Scientist: What stands out on this target, thioredoxin, is a tryptophan on a helix, with several acidic residues sharing the same site. The binder is an antibody Fv with a heavy chain (HC) and a light chain (LC). Here are the sequences.

Target: MKFEQPDDIQLDGLAERLDGLEETWGNALEKNLIEMNLDPNLKHSVIFIDNLETRVFCCEECDHWRRVEIRVYNEIADRKMCEDCDENY

Starting design: VH: QVQLVQSGAEVRKPGASVTVSCKTSGYTFTEHNMVWVRQAPGQGLEWMGVINPELGLSYFAQKFKGRVTLTRDTSTSTVFMELSSLRSDDTAIYYCARVGRLEAGGYTSRALDFWGQGTLVTVSS VL: DIVMTQSPLSLPVTPGEAASISCRSSQSLVGKFDLSILDWYLQKPGQSPQLLIYLASYRYTGVPHRFSGSGSGTEFTLKISRVEAEDVGVYYCMQSKHPGTFGQGTKVEIK

Folding the sequences together gives this model.
Amino acid sequence: MKFEQPDDIQLDGLAERLDGLEETWGNALEKNLIEMNLDPNLKHSVIFIDNLETRVFCCEECDHWRRVEIRVYNEIADRKMCEDCDENY
Amino acid sequence: QVQLVQSGAEVRKPGASVTVSCKTSGYTFTEHNMVWVRQAPGQGLEWMGVINPELGLSYFAQKFKGRVTLTRDTSTSTVFMELSSLRSDDTAIYYCARVGRLEAGGYTSRALDFWGQGTLVTVSS
Amino acid sequence: DIVMTQSPLSLPVTPGEAASISCRSSQSLVGKFDLSILDWYLQKPGQSPQLLIYLASYRYTGVPHRFSGSGSGTEFTLKISRVEAEDVGVYYCMQSKHPGTFGQGTKVEIK
């Protein structure tokens, strides 16, 4: 199943909406995709997720959306997390 | 076939230290973190700490900080757990358990997929 | 630390009967992809624990299909559709963020 992919302007806008959210991964994506008139099924698209994750990611420690500029890989936890969570290690 | 083989039972007096080894085989030692879990007689499981065997970095539950040391020897694919300042309530079976890389829906789980046989440590006066 | 609470703590069953074990966490375990980071283990008498279920509902390799996990967020259930004698032991839920924490265990035994 192929999904029409957002362009860079749409991805940047979506990233701005997501940054800092504490909603569940699915609710955050569906709500904001719908509000931007994008297909909410994009959350299942590997291409979409890869493109979005050049801008924002969901921290695997606190489960909040953060900018990729503060993303680190924690070798003890064996997961990607934000710098704020990494400081607790 | 992944195997975690632990060293034999130990008896210690209060105030002493003990070291339990966990020798691994059947996988690339540095690709999986190792967790230590203990179980006092008739009690449940208690998570103690984790080591990254490539870098030797460790993280411990607050209860064990300052008394537990985790180390490894990459040449023998072995992890070591040392518990110091032993008390009688440290009497337990100690397990090493491998952190898995189990895929589900694009996410990789860190569930404990292989466990050692356990090592009884008895602390008595 | 995330507190994991199991119920019941003791569960006597008749062979062929269904069994249900509950696990509750003190905070949400929902993460990326809406997956809940909750695992189930079985410790048979005299044995090491063994993994049954990971990410709340995924059956580990070789685990019989009579075992199923469900739930999300803070409430989780392990079900055994028809208990067999080999299923006797203590069942633990665990969350694997650091520090990892286990539930108290549920002892399943044949009555």

Colleague: Numbering runs straight along each chain. The tryptophan is the target's Trp25, and three LC residues meet it or its neighbors: Lys32 and Phe33 pack against it, and Asp34 hydrogen-bonds to the backbone of the target's Gly26. LC His98 covers the target's Ile76, Ala77 and Tyr89. HC works on the acidic side, where Arg101 pairs with the target's Asp78 and Arg110 with its Glu60. Keep in mind that the structures and the binding changes are all computed by a model that judges predicted interfaces; nothing here is measured.

Scientist: So the starting design is the current lead. Take LC Gly31Pro, in the first CDR loop. Gly31 only grazes the target's Trp25 and Asp63. Is binding gained or reduced with this mutation?

Colleague: Reduced, and by a large predicted margin. The model gives no pose for Pro31 that can be trusted, so there are no new contacts to read. Proline is rigid where glycine is flexible, so the loop may not tolerate it, but that is an inference. The starting design stays the current lead.

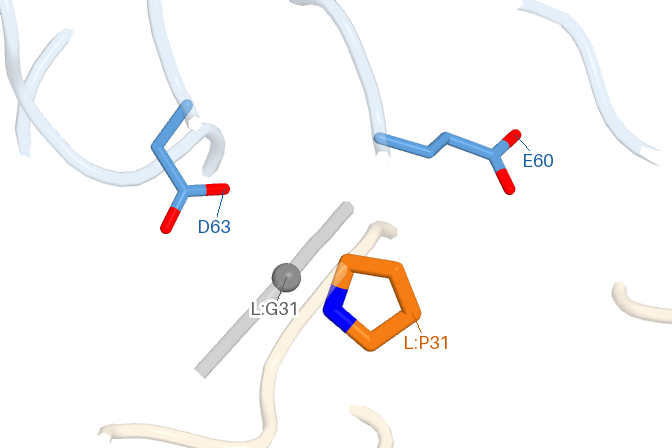
Close-up of LC Gly31Pro, with the old side chain in gray, the new one in orange and the target's Glu60 and Asp63 in blue. Only one of the repeated predictions is pictured each time, with dashes for its possible hydrogen bonds; a bond that most other predictions lack is treated as absent in the text.

Scientist: Next is HC Ser58His, in the second CDR loop, where Ser58 makes only slight contact with the target's Ile76. I'd be much obliged if you could tell me whether it improves the affinity of this binder for the target.

Colleague: No, the predicted affinity is steady. His58 still does little more than brush Ile76. Around it, HC Val50 now packs against Ile76 and HC Tyr107 hydrogen-bonds to Glu60, while HC Asn52 loses its packing on Glu75 and LC Lys97 its hydrogen bond to the backbone of Glu61. Those gains and losses may roughly cancel. The lead is unchanged.

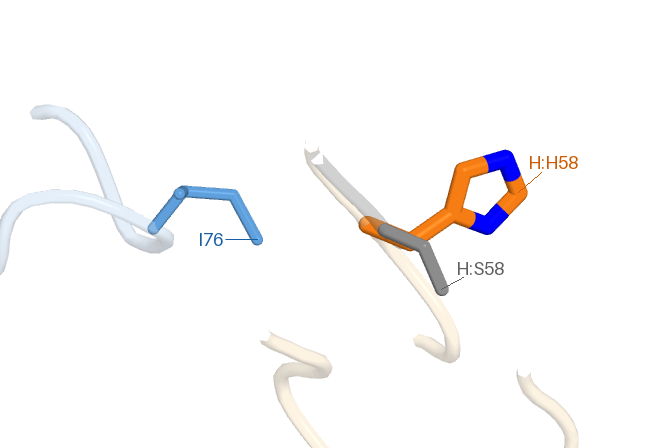
Close-up of HC Ser58His beside the target's Ile76.

Scientist: Now a double mutant, LC Gly31Ser/His98Gly. Gly31 has only those faint touches, but His98, in the third CDR loop, packs against the target's Ile76, Ala77 and Tyr89 and hydrogen-bonds to Tyr89. Report the expected binding outcome relative to the current lead.

Colleague: Likely comparable to the current lead. Ser31 skims Trp25 and Glu60, and Gly98 keeps only faint contact with Glu61 and Tyr89. LC Pro99 now packs against Tyr89, which may make up for part of the missing imidazole. With two mutations together, neither one's effect can be read separately. The starting design still leads.

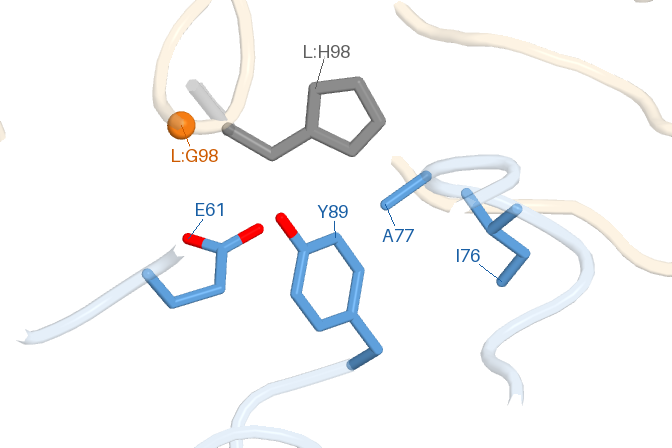
Close-up of LC His98Gly, with the target's Glu61, Ile76, Ala77 and Tyr89.

Scientist: HC Leu57Met, then. Leu57 sits in the second CDR loop and packs against the target's Ile76. Would this mutation hurt how the binder sticks to the target?

Colleague: No, likely no real effect. Met57 packs against Ile76 as well, though HC Asn52 loses its packing on Glu75. Both side chains are hydrophobic and similar in size, which probably explains the even result. The lead stays put.

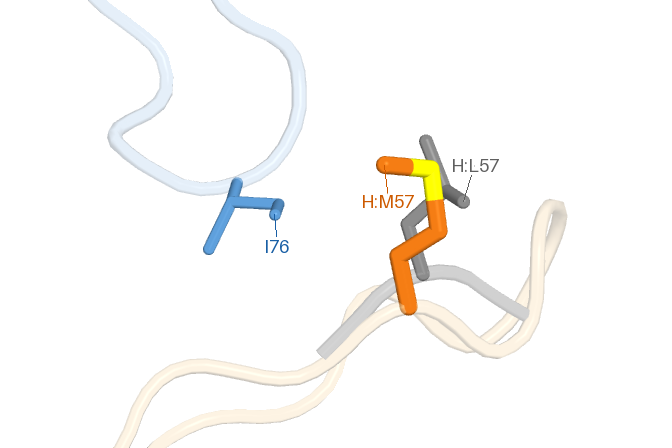
Close-up of HC Leu57Met against the target's Ile76.

Scientist: Back to the tryptophan. LC Phe33, in the first CDR loop, packs against the target's Trp25 and Ile49. Is binding gained or reduced with LC Phe33Leu?

Colleague: Neither; it's predicted to be unchanged. Leu33 keeps its packing on Trp25 and gives up Ile49. Apparently a greasy side chain is enough here, even without an aromatic ring. The starting design remains the current lead.

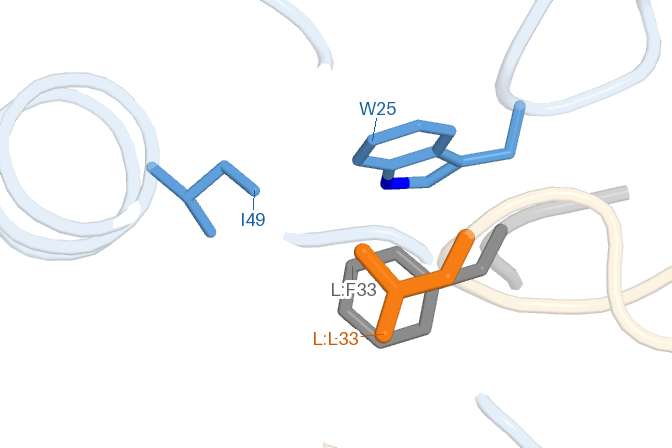
Close-up of LC Phe33Leu, with the target's Trp25 and Ile49.

Scientist: Another pair: HC Val50Gln/LC Val30Leu. HC Val50, by the second CDR loop, hardly meets the target's Ile76, while LC Val30, in the first, packs against Thr24. I'd be much obliged if you could tell me whether the pair improves the affinity.

Colleague: No, the predicted affinity drops. Neither new residue has a dependable pose, so the contacts explain nothing. Gln50 does put a polar group near a hydrophobic residue, but the two mutations come together and the blame can't be assigned. The lead doesn't change.

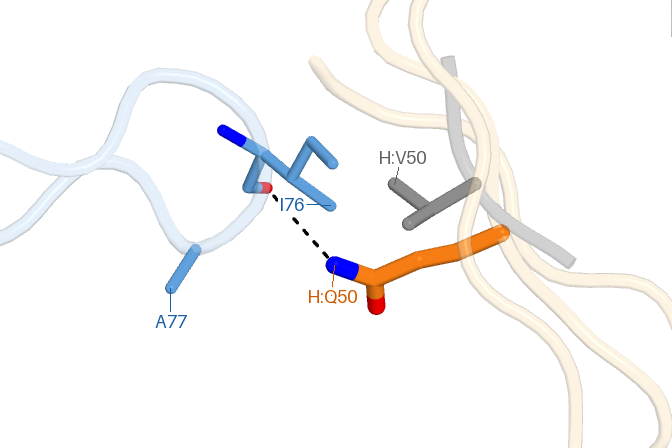
Close-up of HC Val50Gln, with the target's Ile76 and Ala77.

Scientist: LC Gly31 again, this time as Gly31Asn. The glycine still just grazes the target's Trp25 and Asp63. Report the expected binding outcome relative to the current lead.

Colleague: Likely impaired, and heavily. Asn31 can't be placed with confidence, so no contact accounts for the drop. All one can say is that a neutral, polar amide isn't predicted to suit this spot. The starting design holds.

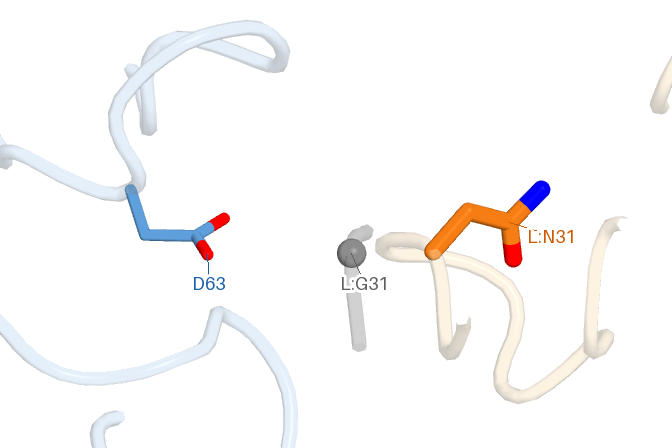
Close-up of LC Gly31Asn near the target's Asp63.

Scientist: On to HC Asn33Arg. Asn33 is in the first CDR loop and hydrogen-bonds to the backbone of the target's Glu75 and Ile76. Would swapping it hurt how this binder sticks to the target?

Colleague: No, it should help, actually, according to the prediction. Arg33 keeps a hydrogen bond to the Glu75 backbone, adds a salt bridge with the Glu75 side chain and a hydrogen bond to Tyr73, and packs against Asp78. A long, positive side chain between two acids is a likely reason. This mutant becomes the current lead.

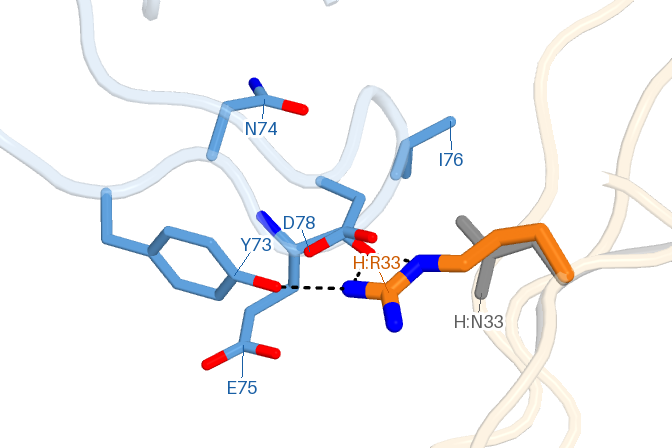
Close-up of HC Asn33Arg, with the target's Tyr73, Asn74, Glu75, Ile76 and Asp78.

Scientist: With Arg33 carried forward, consider LC Gly31Lys. In this lead, Gly31 barely reaches the target's Trp25. Is binding gained or reduced?

Colleague: Gained, by prediction. Lys31 forms a salt bridge with Asp63, hydrogen-bonds to the backbone of Glu60 and packs against that residue. LC Lys97 gives up its own salt bridge with Asp63 and packs against Glu61 instead. The added positive charge probably suits these acids. The current lead now carries HC Arg33 and LC Lys31.

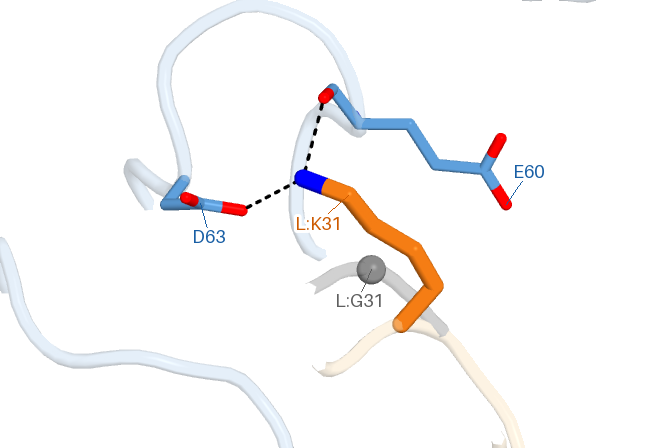
Close-up of LC Gly31Lys, with the target's Glu60 and Asp63.

Scientist: What about LC Lys31Thr, which removes that salt bridge with the target's Asp63 and the contacts with Glu60? I'd be much obliged if you could tell me whether it improves the affinity.

Colleague: No, the predicted affinity drops. Thr31 manages a hydrogen bond to Glu60. LC Lys97 recovers its salt bridge with Asp63 but loses its hold on Glu61. The likely cost is the lost charge and reach of lysine. Lys31 stays in the lead.

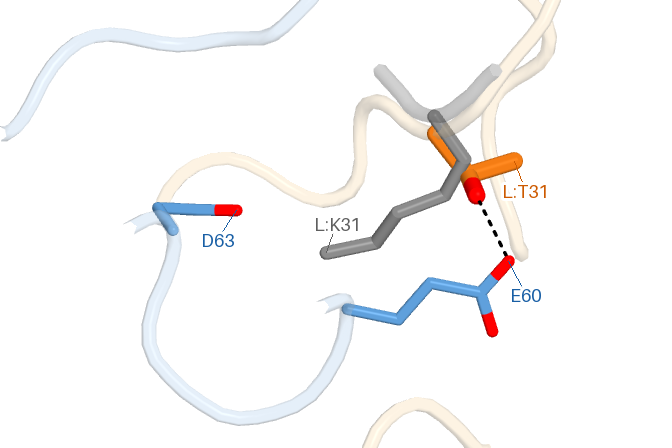
Close-up of LC Lys31Thr, with the target's Glu60 and Asp63.

Scientist: LC His98Ser, alone this time. In the current lead, His98 packs against the target's Ala77 and Tyr89 and hydrogen-bonds to Tyr89. Report the expected binding outcome relative to the lead.

Colleague: Likely impaired, by a wide margin. Ser98 has no reliable pose. Serine is small and has no ring to set against Tyr89, which may matter, yet that alone doesn't explain why glycine looked tolerable in the earlier double mutant, on a different background. The lead keeps His98.

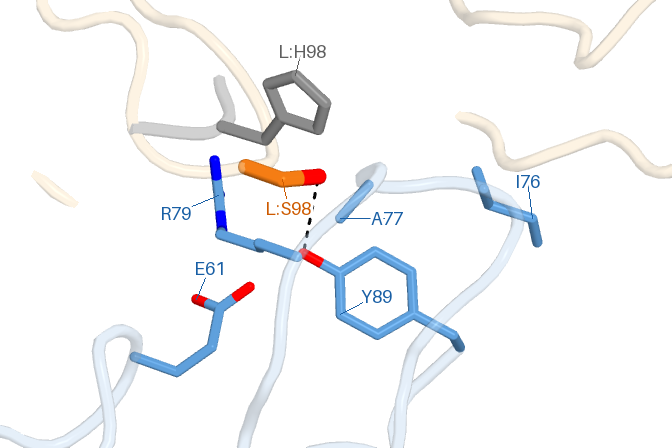
Close-up of LC His98Ser, with the target's Glu61, Ile76, Ala77, Arg79 and Tyr89.

Scientist: A pair across the chains: HC Arg33Asn/LC Lys97Asp. Arg33 holds the target's Tyr73, Glu75 and Asp78; Lys97, in the third CDR loop, hydrogen-bonds to the backbone of Glu61 and packs against it. Would this hurt how the binder sticks to the target?

Colleague: Yes, it's predicted to hurt badly. Asn33 returns to the backbone of Glu75 and Ile76. Asp97 pairs with Arg79, but LC Lys31 loses its salt bridge with Asp63 and ends up near the like-charged Arg79. Two positive charges facing an acidic site are gone, a plausible cause, though the two mutations can't be separated. The lead stands.

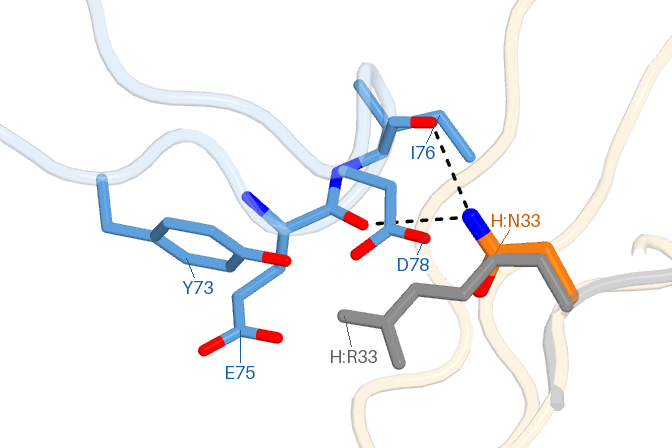
Close-up of HC Arg33Asn, with the target's Tyr73, Glu75, Ile76 and Asp78.

Scientist: HC Val99Ile/Gly105Glu next. Both residues are in the third CDR loop, and neither has a steady contact with the target. Is binding gained or reduced?

Colleague: Gained, by prediction. The new residues don't touch the target steadily either. The changes are nearby: HC Thr108 gains a hydrogen bond from its backbone to Arg79, and HC Arg110 adds a salt bridge with Glu61 while losing its bond to the Asp78 backbone. The effect may be indirect, through the loop, but the contacts don't settle it, or say which mutation matters. The pair joins the current lead.

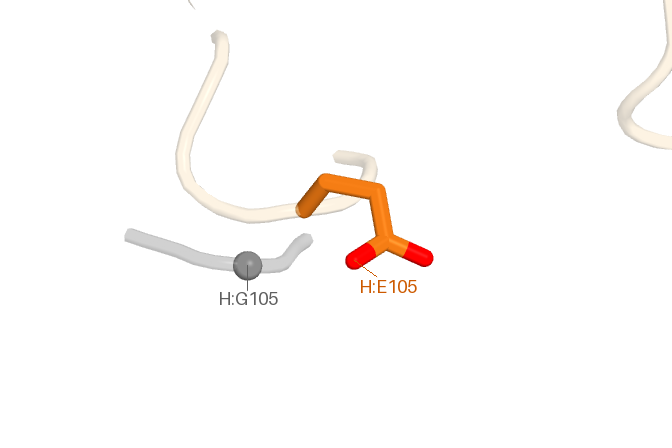
Close-up of HC Gly105Glu, with no target residue close enough to be drawn.

Scientist: LC Phe33Trp, then. Phe33 still packs against the target's Trp25 and Ile49. I'd be much obliged if you could tell me whether the larger ring improves the affinity.

Colleague: No, the predicted affinity is steady. Trp33 keeps both partners and also reaches His44 and Val46, and LC Asp34 now packs against Trp25. The extra surface doesn't seem to add anything; phenylalanine may already fill the need. The lead keeps Phe33.

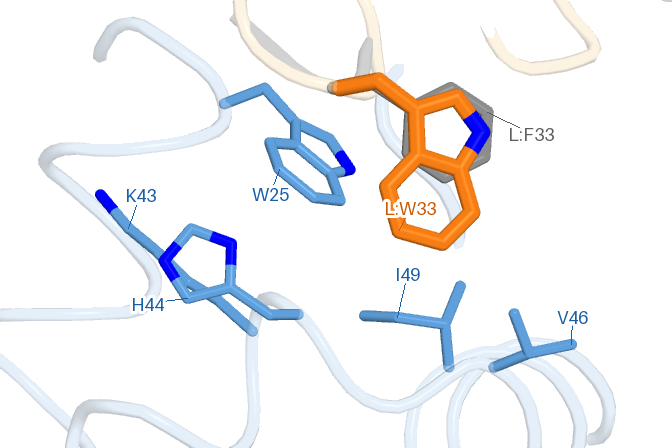
Close-up of LC Phe33Trp, with the target's Trp25, Lys43, His44, Val46 and Ile49.

Scientist: And LC His98Asn? In this lead, His98 packs against the target's Tyr89. Report the expected binding outcome relative to the lead.

Colleague: Likely impaired, again by a large margin. Asn98 makes only weak contact with Glu61 and Tyr89. Elsewhere, HC Arg33 loses Tyr73 and its salt bridge with Glu75, and LC Phe33 comes off Trp25. Asparagine is polar but not aromatic, so it may be a poor partner for Tyr89. The lead is unchanged.

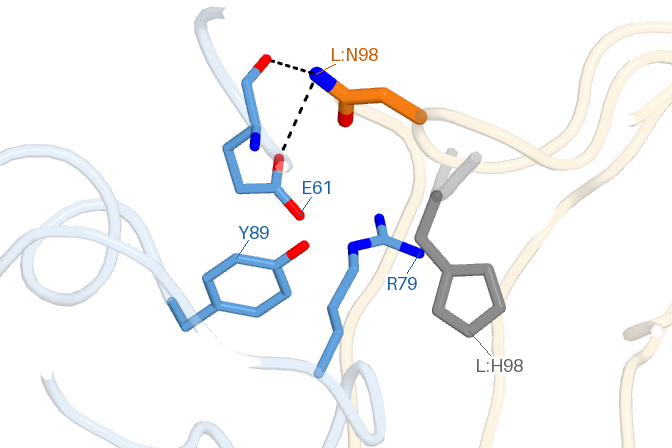
Close-up of LC His98Asn, with the old binder laid onto the new pose and the target's Glu61, Arg79 and Tyr89 drawn.

Scientist: Last, LC Lys31Arg, which keeps the positive charge. Lys31 pairs with the target's Asp63 and holds Glu60 by its backbone and by packing. Would the change hurt how this binder sticks to the target?

Colleague: Yes, it's predicted to hurt badly. Oddly, Arg31 shows the same contacts: the salt bridge with Asp63, and both the hydrogen bond and the packing at Glu60. So the contacts don't explain the drop. Arginine is bulkier, but whether that is the cause remains open.

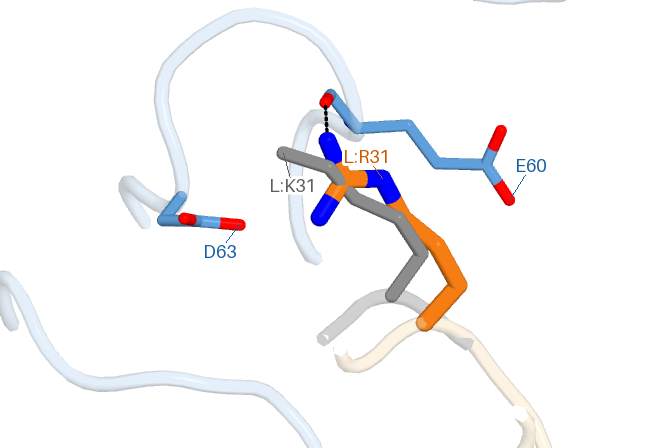
Close-up of LC Lys31Arg, with the target's Glu60 and Asp63.

Scientist: Then which design finishes as the overall best?

Colleague: The lead from before those final three mutants: HC Asn33Arg/Val99Ile/Gly105Glu with LC Gly31Lys. It is predicted to bind far better than the starting design.

Final design: VH: QVQLVQSGAEVRKPGASVTVSCKTSGYTFTEHRMVWVRQAPGQGLEWMGVINPELGLSYFAQKFKGRVTLTRDTSTSTVFMELSSLRSDDTAIYYCARIGRLEAEGYTSRALDFWGQGTLVTVSS VL: DIVMTQSPLSLPVTPGEAASISCRSSQSLVKKFDLSILDWYLQKPGQSPQLLIYLASYRYTGVPHRFSGSGSGTEFTLKISRVEAEDVGVYYCMQSKHPGTFGQGTKVEIK

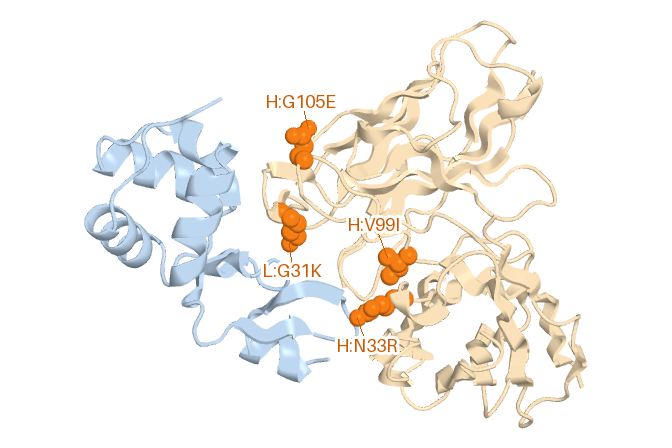
The whole final complex, with the target in pale blue, the binder in pale orange and the side chains that differ from the start as orange spheres.

Scientist: What does this target want from a binder, then?

Colleague: The predictions favor positive charge placed against its acids. At HC 33, arginine is the choice, facing Glu75 and Asp78; going back to asparagine came with a large predicted loss, though alongside LC Lys97Asp. At LC 31, lysine is favored beside Glu60 and Asp63. Proline, asparagine, threonine and even arginine all look worse there, so charge alone isn't enough.

Scientist: And the less polar parts?

Colleague: LC 33 wants a hydrophobic side chain against Trp25; phenylalanine, leucine and tryptophan come out about even. HC 57 accepts leucine or methionine against Ile76. At LC 98, the predictions favor keeping histidine against Tyr89 and avoiding serine or asparagine. Glycine passed only in a double mutant on the starting design, so it's no safe substitute.

Scientist: Where does the doubt remain?

Colleague: HC Ile99 and Glu105 are favored only as a pair, for reasons the contacts don't show. An acid at LC 97 is best avoided near Glu61, and so is changing HC Val50 and LC Val30 together, but neither warning is isolated to one residue. HC Arg101 and Arg110 and LC Lys32 also pair with acids in the model. No mutant tests them, so keeping them is a sensible default, not a demonstrated need.